Designing a minibinder against a bacterial antibiotic biosynthesis monooxygenase

The starting design is a helical minibinder of 90 residues that lays its second and third helices against its target, a bacterial antibiotic biosynthesis monooxygenase.

Target sequence: MTGKLNAQTGKRGELVEILLRASRVVAQLHGCRAYIVNEDAVDETCVWIFEIWDDKESHDASLKDERVKSLIAEAMPLISGAPGGAELRVVGGHGIN

Starting binder sequence: SKEEYLRRLEREARRLLREFFREVRRARSMGEARRILERYMRRFLRLFAENYEIIKENPRFTSFFVDVFLFLYRLSSGELERVLRELAAQ

Here is the predicted structure of the unmutated complex.
Amino acid sequence: MTGKLNAQTGKRGELVEILLRASRVVAQLHGCRAYIVNEDAVDETCVWIFEIWDDKESHDASLKDERVKSLIAEAMPLISGAPGGAELRVVGGHGIN
Amino acid sequence: SKEEYLRRLEREARRLLREFFREVRRARSMGEARRILERYMRRFLRLFAENYEIIKENPRFTSFFVDVFLFLYRLSSGELERVLRELAAQ
Repeated sequence: MTGKLNAQTGKRGELVEILLRASRVVAQLHGCRAYIVNEDAVDETCVWIFEIWDDKESHDASLKDERVKSLIAEAMPLISGAPGGAELRVVGGHGIN
Repeated sequence: SKEEYLRRLEREARRLLREFFREVRRARSMGEARRILERYMRRFLRLFAENYEIIKENPRFTSFFVDVFLFLYRLSSGELERVLRELAAQ
């Protein structure tokens, strides 16, 4: 899965910090293989998140976790506009388990 | 009371969702549907941001608003066409 979020002007740093806390929470959850937070090199408001989960059920279960929901709620006031992204199937590659 | 206020916010969010479905059901193209989704996501995020401090004090209401956000996020990231087909079958 990949997601794109745009932060309110001047708030990308705060959004990234919340997402990094989220990465540490999901690392403890069943089925998370990767959760990588990236700042867009050109768009100063844009953050990209690349996630790899064992299956859709594991990812869906993570979104019900109370700690994850609390972090999403912290992030929501910092987000500008509709998120983007794609649900993707991992075919293979280097650096994946 | 704070609880009564939170229930009013929940009703407002549900009204935004109903209006979204009403408009998106009548969209004539995927482009129009996506523009409608963007507009309602912005309205929803504004409602939440304006009331974040009181919502965050109540876990059930926090969970409700997060769930609405995640639903809209899934639509934004690729599920809009599938949801529109399901709505058309009703």

On binder helix 2, Phe44, Leu45 and Phe48 gather around target Met76, while Glu38 and Met41 meet the loop bearing target Ala82. On binder helix 3, Val66, Phe69 and Leu70 cover target Ile72, and Asp67 and Arg74 form salt bridges with target Lys69 and Asp60, respectively.

All structures and effects of sequence changes here are computed predictions, not measurements. Each variant edits the incumbent, the best binder so far, and its edits carry forward only if it does better. Residues belong to the binder unless marked as the target's.

1. How do tryptophan in place of Glu38 and phenylalanine in place of Leu70 rate for predicted binding? Neutral, most likely. Trp38 still touches target Ala82 but gives up the hydrogen bond to its backbone and the contact with target Gly81. Phe70 covers target Leu63 and Ile72, as leucine does. The starting design remains the incumbent.

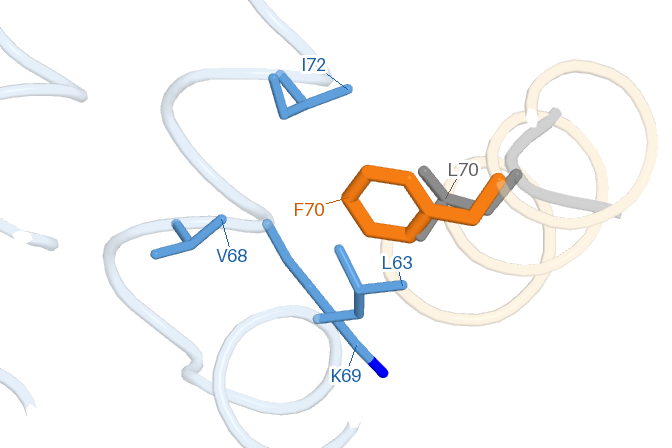
Phenylalanine (orange) in place of Leu70 (gray), with target Leu63, Val68, Lys69 and Ile72 in blue. The close-ups each come from a single predicted structure, whose polar contacts are dashed; a bond that most other predictions lack is treated as absent in the text.

2. Would leucine in place of Ala49 and methionine in place of Tyr52 be a gain or a loss for binding? A predicted loss. Both helix 2 positions still meet target Pro77, but Met52 lacks the ring's reach to target Ala73 and Glu74, and Leu49 finds no new partner. The thinner coverage may be the cause.

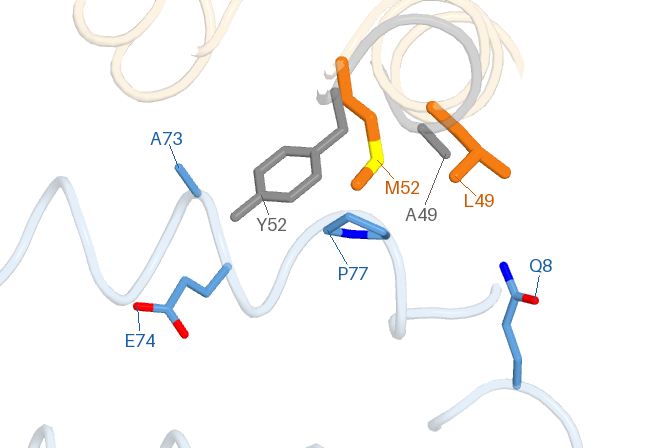
Methionine in place of Tyr52 and leucine in place of Ala49, near target Ala73, Glu74 and Pro77.

3. Is the variant with phenylalanine in place of Met41 and threonine in place of Ser77 predicted to bind more strongly than the incumbent? Yes, more strongly. Phe41 keeps methionine's partners, target Ala82 and Pro83. Thr77, with its extra methyl group, extends from target Gly85 to Pro83 and Gly84. Either edit could improve the fit, and both carry forward.

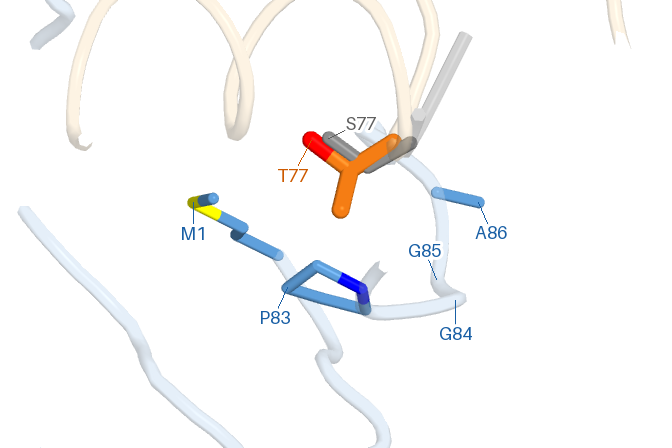
Threonine in place of Ser77, beside target Pro83, Gly84 and Gly85.

4. How do serine in place of Thr77 and glutamate in place of Gly78 rate for modelled binding? Harmful, most likely. Ser77 retains only target Gly85. Glu78 brings a negative charge to a binder loop near target Glu87, and Glu79 loses its salt bridge to target Lys56. Reduced packing and repulsion may both contribute.

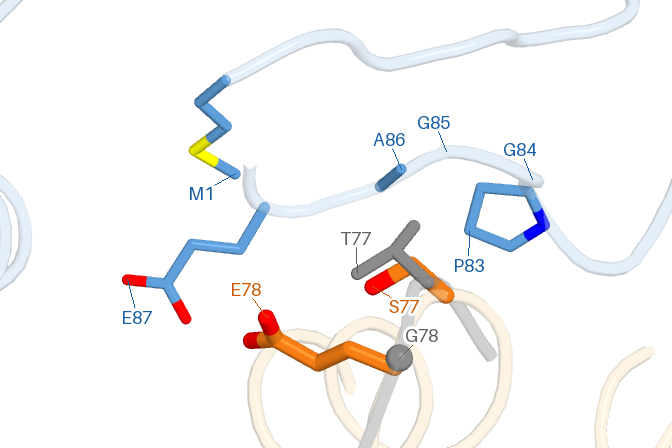
Serine in place of Thr77 and glutamate in place of Gly78, along target Pro83 through Glu87.

5. Would isoleucine in place of Phe44 and tryptophan in place of Val66 bring a gain or a loss? A large loss in predicted binding. Ile44 has no lasting hold on target Met76, Trp66 trades target Ala73 for Met76, and the binder shifts position. The indole may be too bulky for valine's seat on the target helix, though the missing ring at 44 could matter as much.

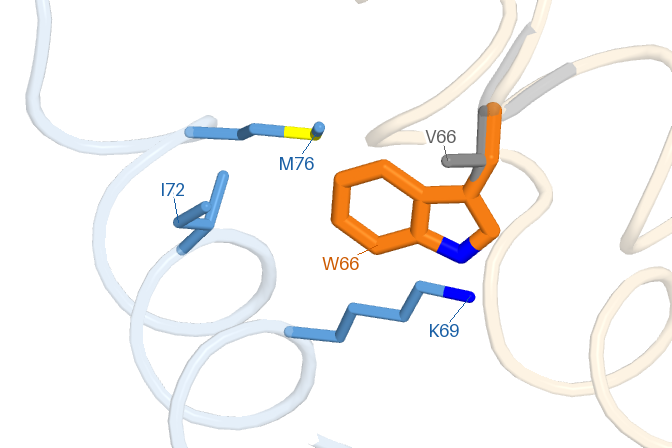
Tryptophan in place of Val66, near target Lys69, Ile72 and Met76, with the old binder overlaid on the new pose.

6. Do tyrosine in place of Phe48 and asparagine in place of Phe69 make a stronger binder? No, the prediction is weaker. Tyr48 adds a hydrogen bond to the backbone of target Ala73. Asn69 keeps target Met76 but loses target Ile72 and Ile79, suggesting that a small polar amide serves this hydrophobic patch poorly.

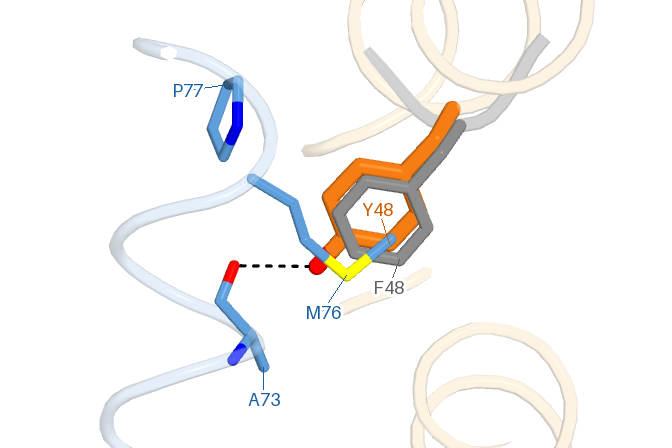
Tyrosine in place of Phe48, with target Ala73, Met76 and Pro77.

7. What is the expected effect on binding of tyrosine in place of Phe41 and phenylalanine in place of Leu70? Harmful, most likely. Both positions keep their partners, but Arg42 and Ser76 lose hydrogen bonds to the target backbone at Ser80 and Pro83. Since variant 1 tolerates Phe70, suspicion falls on the new hydroxyl at 41, although neither variant isolates an edit.

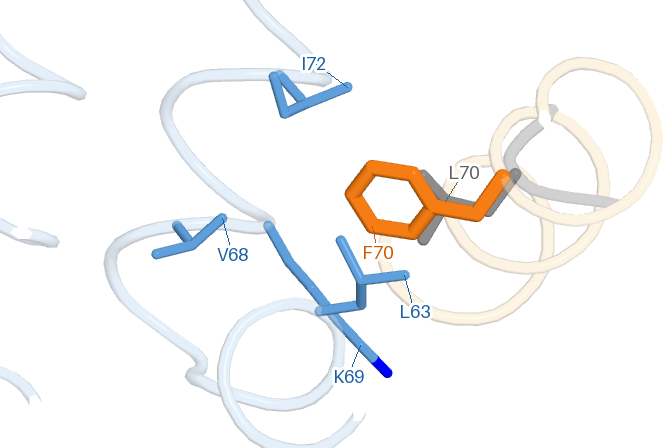
Phenylalanine in place of Leu70, near target Leu63 and Ile72.

8. Would binding gain or lose from tyrosine in place of Ala49 and alanine in place of Leu70? It is predicted to lose heavily. Ala70 touches target Leu63 but falls short of target Ile72, probably leaving a gap, while the bulkier Tyr49 still meets only target Pro77. New backbone hydrogen bonds from Thr77 to target Ala86 and Glu87 do not compensate.

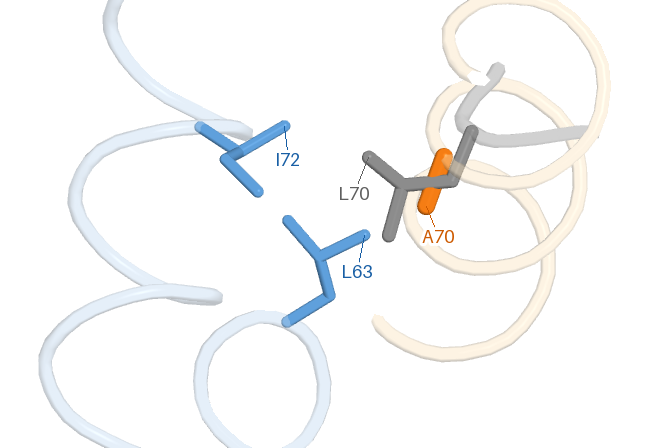
Alanine in place of Leu70, facing target Leu63 and Ile72.

9. Is predicted binding stronger with leucine in place of Phe44 and isoleucine in place of Tyr73? No, weaker. Leu44 lets go of target Met76, and Ile73 keeps target Pro83 but loses target Met1. Both edits replace a ring with a shorter aliphatic chain, so insufficient reach is a plausible explanation.

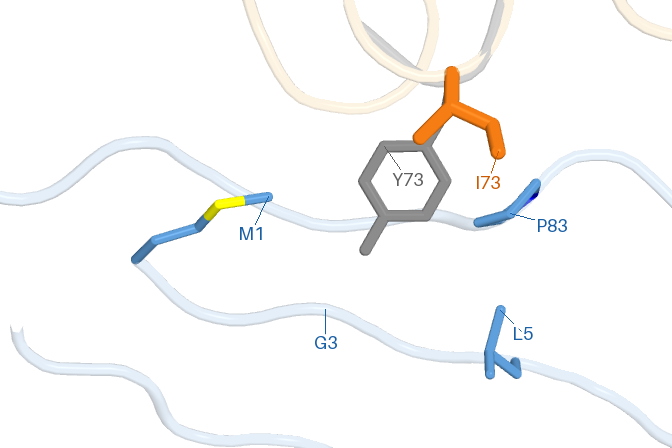
Isoleucine in place of Tyr73, with target Met1, Gly3, Leu5 and Pro83.

10. How do tyrosine in place of Phe48 and isoleucine in place of Leu70 rate for predicted binding? Beneficial, most likely. Tyr48 keeps a ring against target Met76 and Pro77 while hydrogen bonding to the backbone of target Ala73. Ile70 preserves leucine's contacts with target Leu63 and Ile72. Both edits join the incumbent, and the result points to Asn69 as the likelier liability in variant 6.

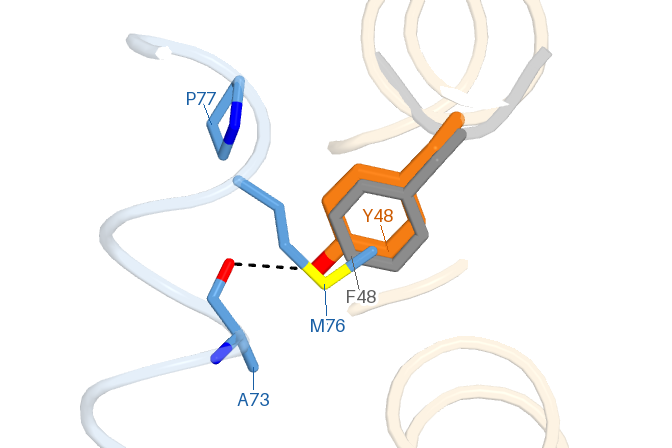
Tyrosine in place of Phe48, beside target Ala73, Met76 and Pro77.

11. Would threonine in place of Val68 and phenylalanine in place of Val83 be a gain or a loss for binding? A computed gain. Neither position, on helices 3 and 4 respectively, touches the target consistently before or after. Elsewhere, target Lys69 gains contact with Ile70 and loses its hydrogen bond with Ser63. The contacts do not explain the improvement, but both edits carry forward.

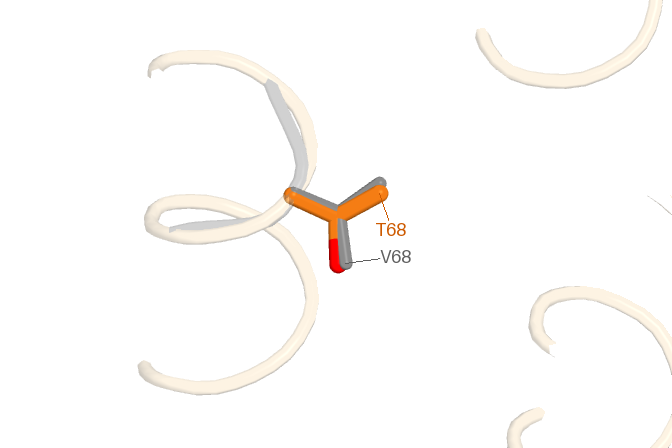
Threonine in place of Val68, with no target residue near enough to show.

12. Is the variant with aspartate in place of Ser63 and lysine in place of Arg74 a stronger binder? No, it is predicted to be about equivalent. Asp63 forms a salt bridge with target Lys69 where serine has no stable partner. Lys74 keeps the bridge to target Asp60 and adds contact with target Leu63. The extra charge pair may barely repay the cost of shedding water.

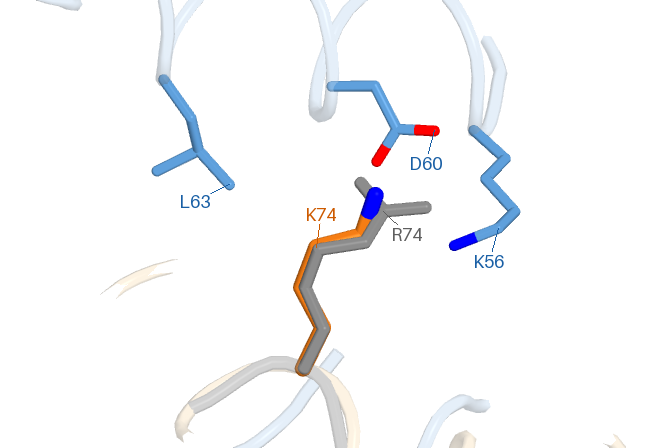
Lysine in place of Arg74, with target Lys56, Asp60 and Leu63.

13. How do phenylalanine in place of Tyr48 and serine in place of Thr77 rate for modelled binding? Harmful, most likely. Phe48 cannot hydrogen bond to target Ala73, and Ser77 only grazes the surface where threonine rests against target Met1, Pro83 and Gly85. The lost hydroxyl, the lost methyl or both could be responsible.

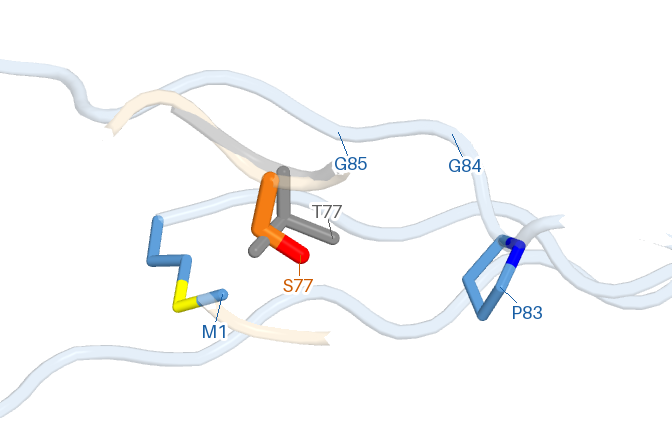
Serine in place of Thr77, near target Met1, Pro83, Gly84 and Gly85.

14. Would glutamine in place of Tyr52 and methionine in place of Arg74 help or hurt binding? They are expected to hurt. Gln52 still meets target Pro77. Met74 touches target Leu63 and avoids repulsion from target Lys56, but forfeits the salt bridge with target Asp60. That bridge may be worth more, though losing the ring at 52 could also count.

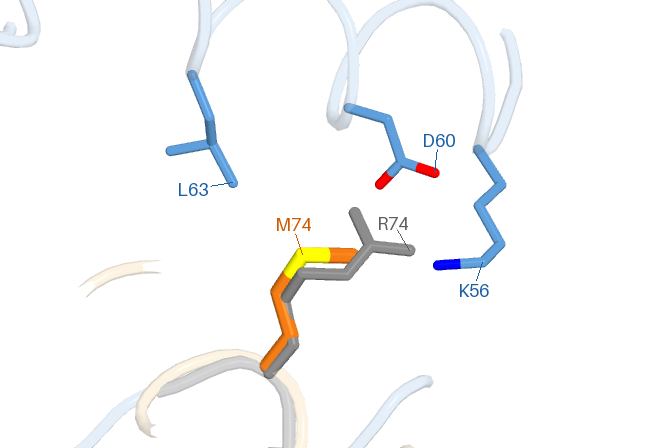
Methionine in place of Arg74, with target Lys56, Asp60 and Leu63.

15. Do valine in place of Leu17 and lysine in place of Arg74 strengthen predicted binding? No, it stays about level. Position 17, on helix 1, has no regular target partner either way. Lys74 again pairs with target Asp60 and touches target Leu63, suggesting that either positive side chain serves. The incumbent keeps Leu17 and Arg74.

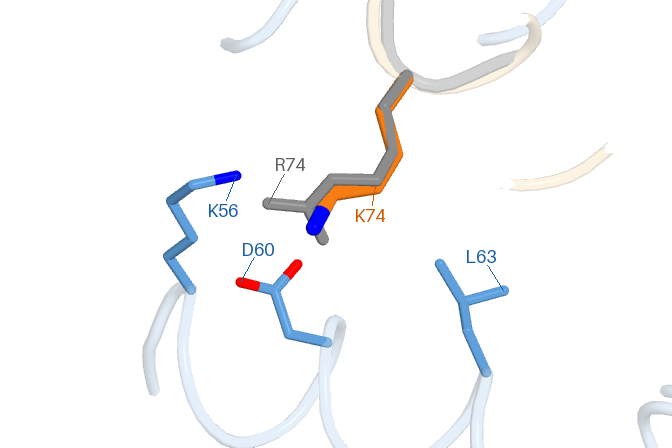
Lysine in place of Arg74, beside target Lys56, Asp60 and Leu63.

16. How do methionine in place of Phe44 and isoleucine in place of Val66 rate for computed binding? Very harmful, most likely. Met44 loses target Met76, Ile66 loses target Ile72, and Phe69 comes away from target Ile72 and Ile79. Both replacements are hydrophobic, so this patch appears to depend on shape too.

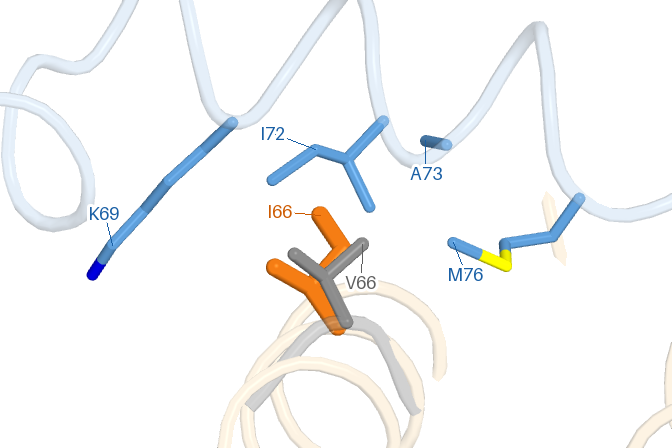
Isoleucine in place of Val66, with target Lys69, Ile72, Ala73 and Met76.

17. Would valine in place of Leu45 and proline in place of Ser76 be a gain or a loss for binding? A large predicted loss. Leu45 lies against target Ile79 and Gly81, whereas the shorter valine only brushes target Met76 and Ile79. Pro76 still touches target Pro83 but cannot donate serine's hydrogen bond to its backbone, and it may distort helix 3.

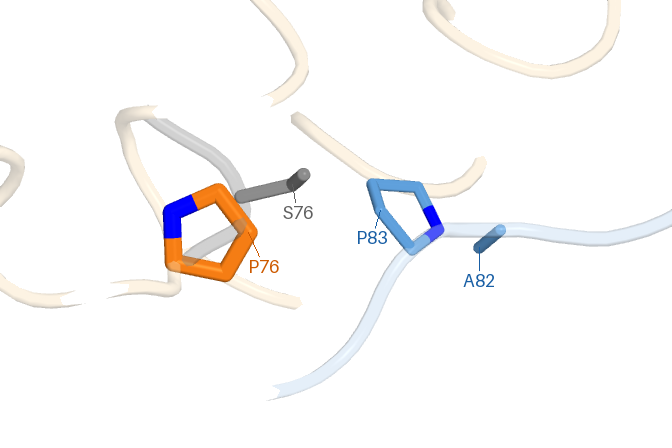
Proline in place of Ser76, next to target Ala82 and Pro83.

18. Is the variant with methionine in place of Phe41 and leucine in place of Val66 a stronger binder than the incumbent? No, it is modelled as weaker. Both positions retain their partners, so their contacts explain little. Phe69 does lose target Ile79, hinting that altered shapes disturb the neighboring packing.

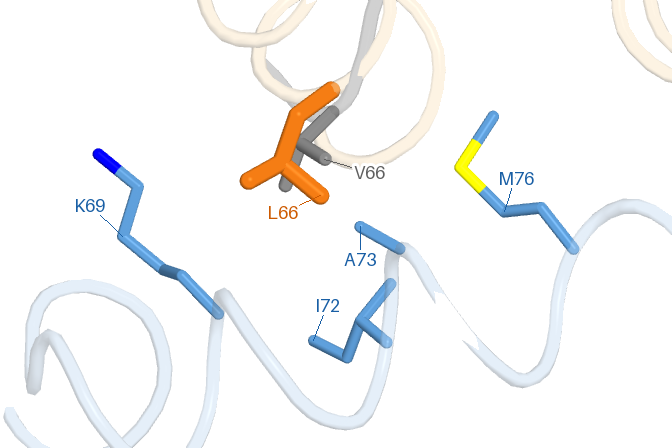
Leucine in place of Val66, with target Lys69, Ile72, Ala73 and Met76.

The best design overall is variant 11, predicted to bind far better than the start, with a confidently modelled interface. It carries the edits to Phe41, Tyr48, Thr68, Ile70, Thr77 and Phe83.

Final binder sequence: SKEEYLRRLEREARRLLREFFREVRRARSMGEARRILERYFRRFLRLYAENYEIIKENPRFTSFFVDTFIFLYRLSTGELERFLRELAAQ

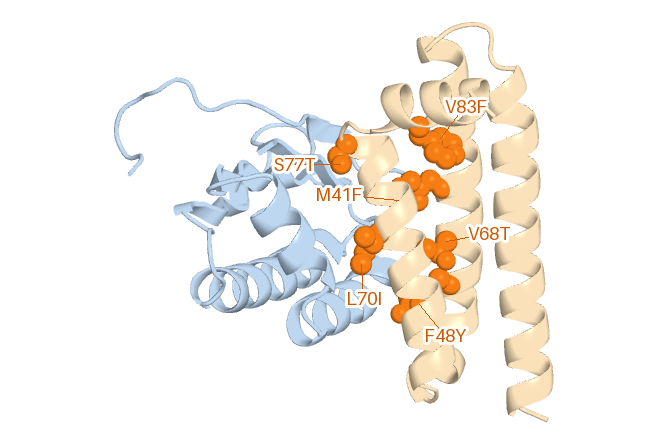
The final complex, with the target pale blue, the binder pale orange and side chains that differ from the start as orange spheres.

The predictions favor a closely fitted hydrophobic face over target Leu63, Ile72, Met76 and Ile79: phenylalanines at binder positions 44 and 69, leucine at 45, compact valine at 66 and a sizeable nonpolar residue such as isoleucine at 70. Beside target Pro77, they favor small Ala49 and tyrosines at 48 and 52, with Tyr48 bonding to the target backbone. Around target Pro83, they favor Phe41, Tyr73, hydrogen-bonding Ser76 and Thr77. Arginine or lysine at 74 complements target Asp60, while Asp67 and Glu79 pair with target lysines.

They disfavor removing the rings at 41, 44, 52, 69 or 73, enlarging 49 or 66, shrinking 45, 70 or 77, neutralizing 74, and placing proline at 76 or an acid at 78. Because the edits come in pairs, each preference is an inference, best supported where it recurs with different partners, as at 44, 66 and 77.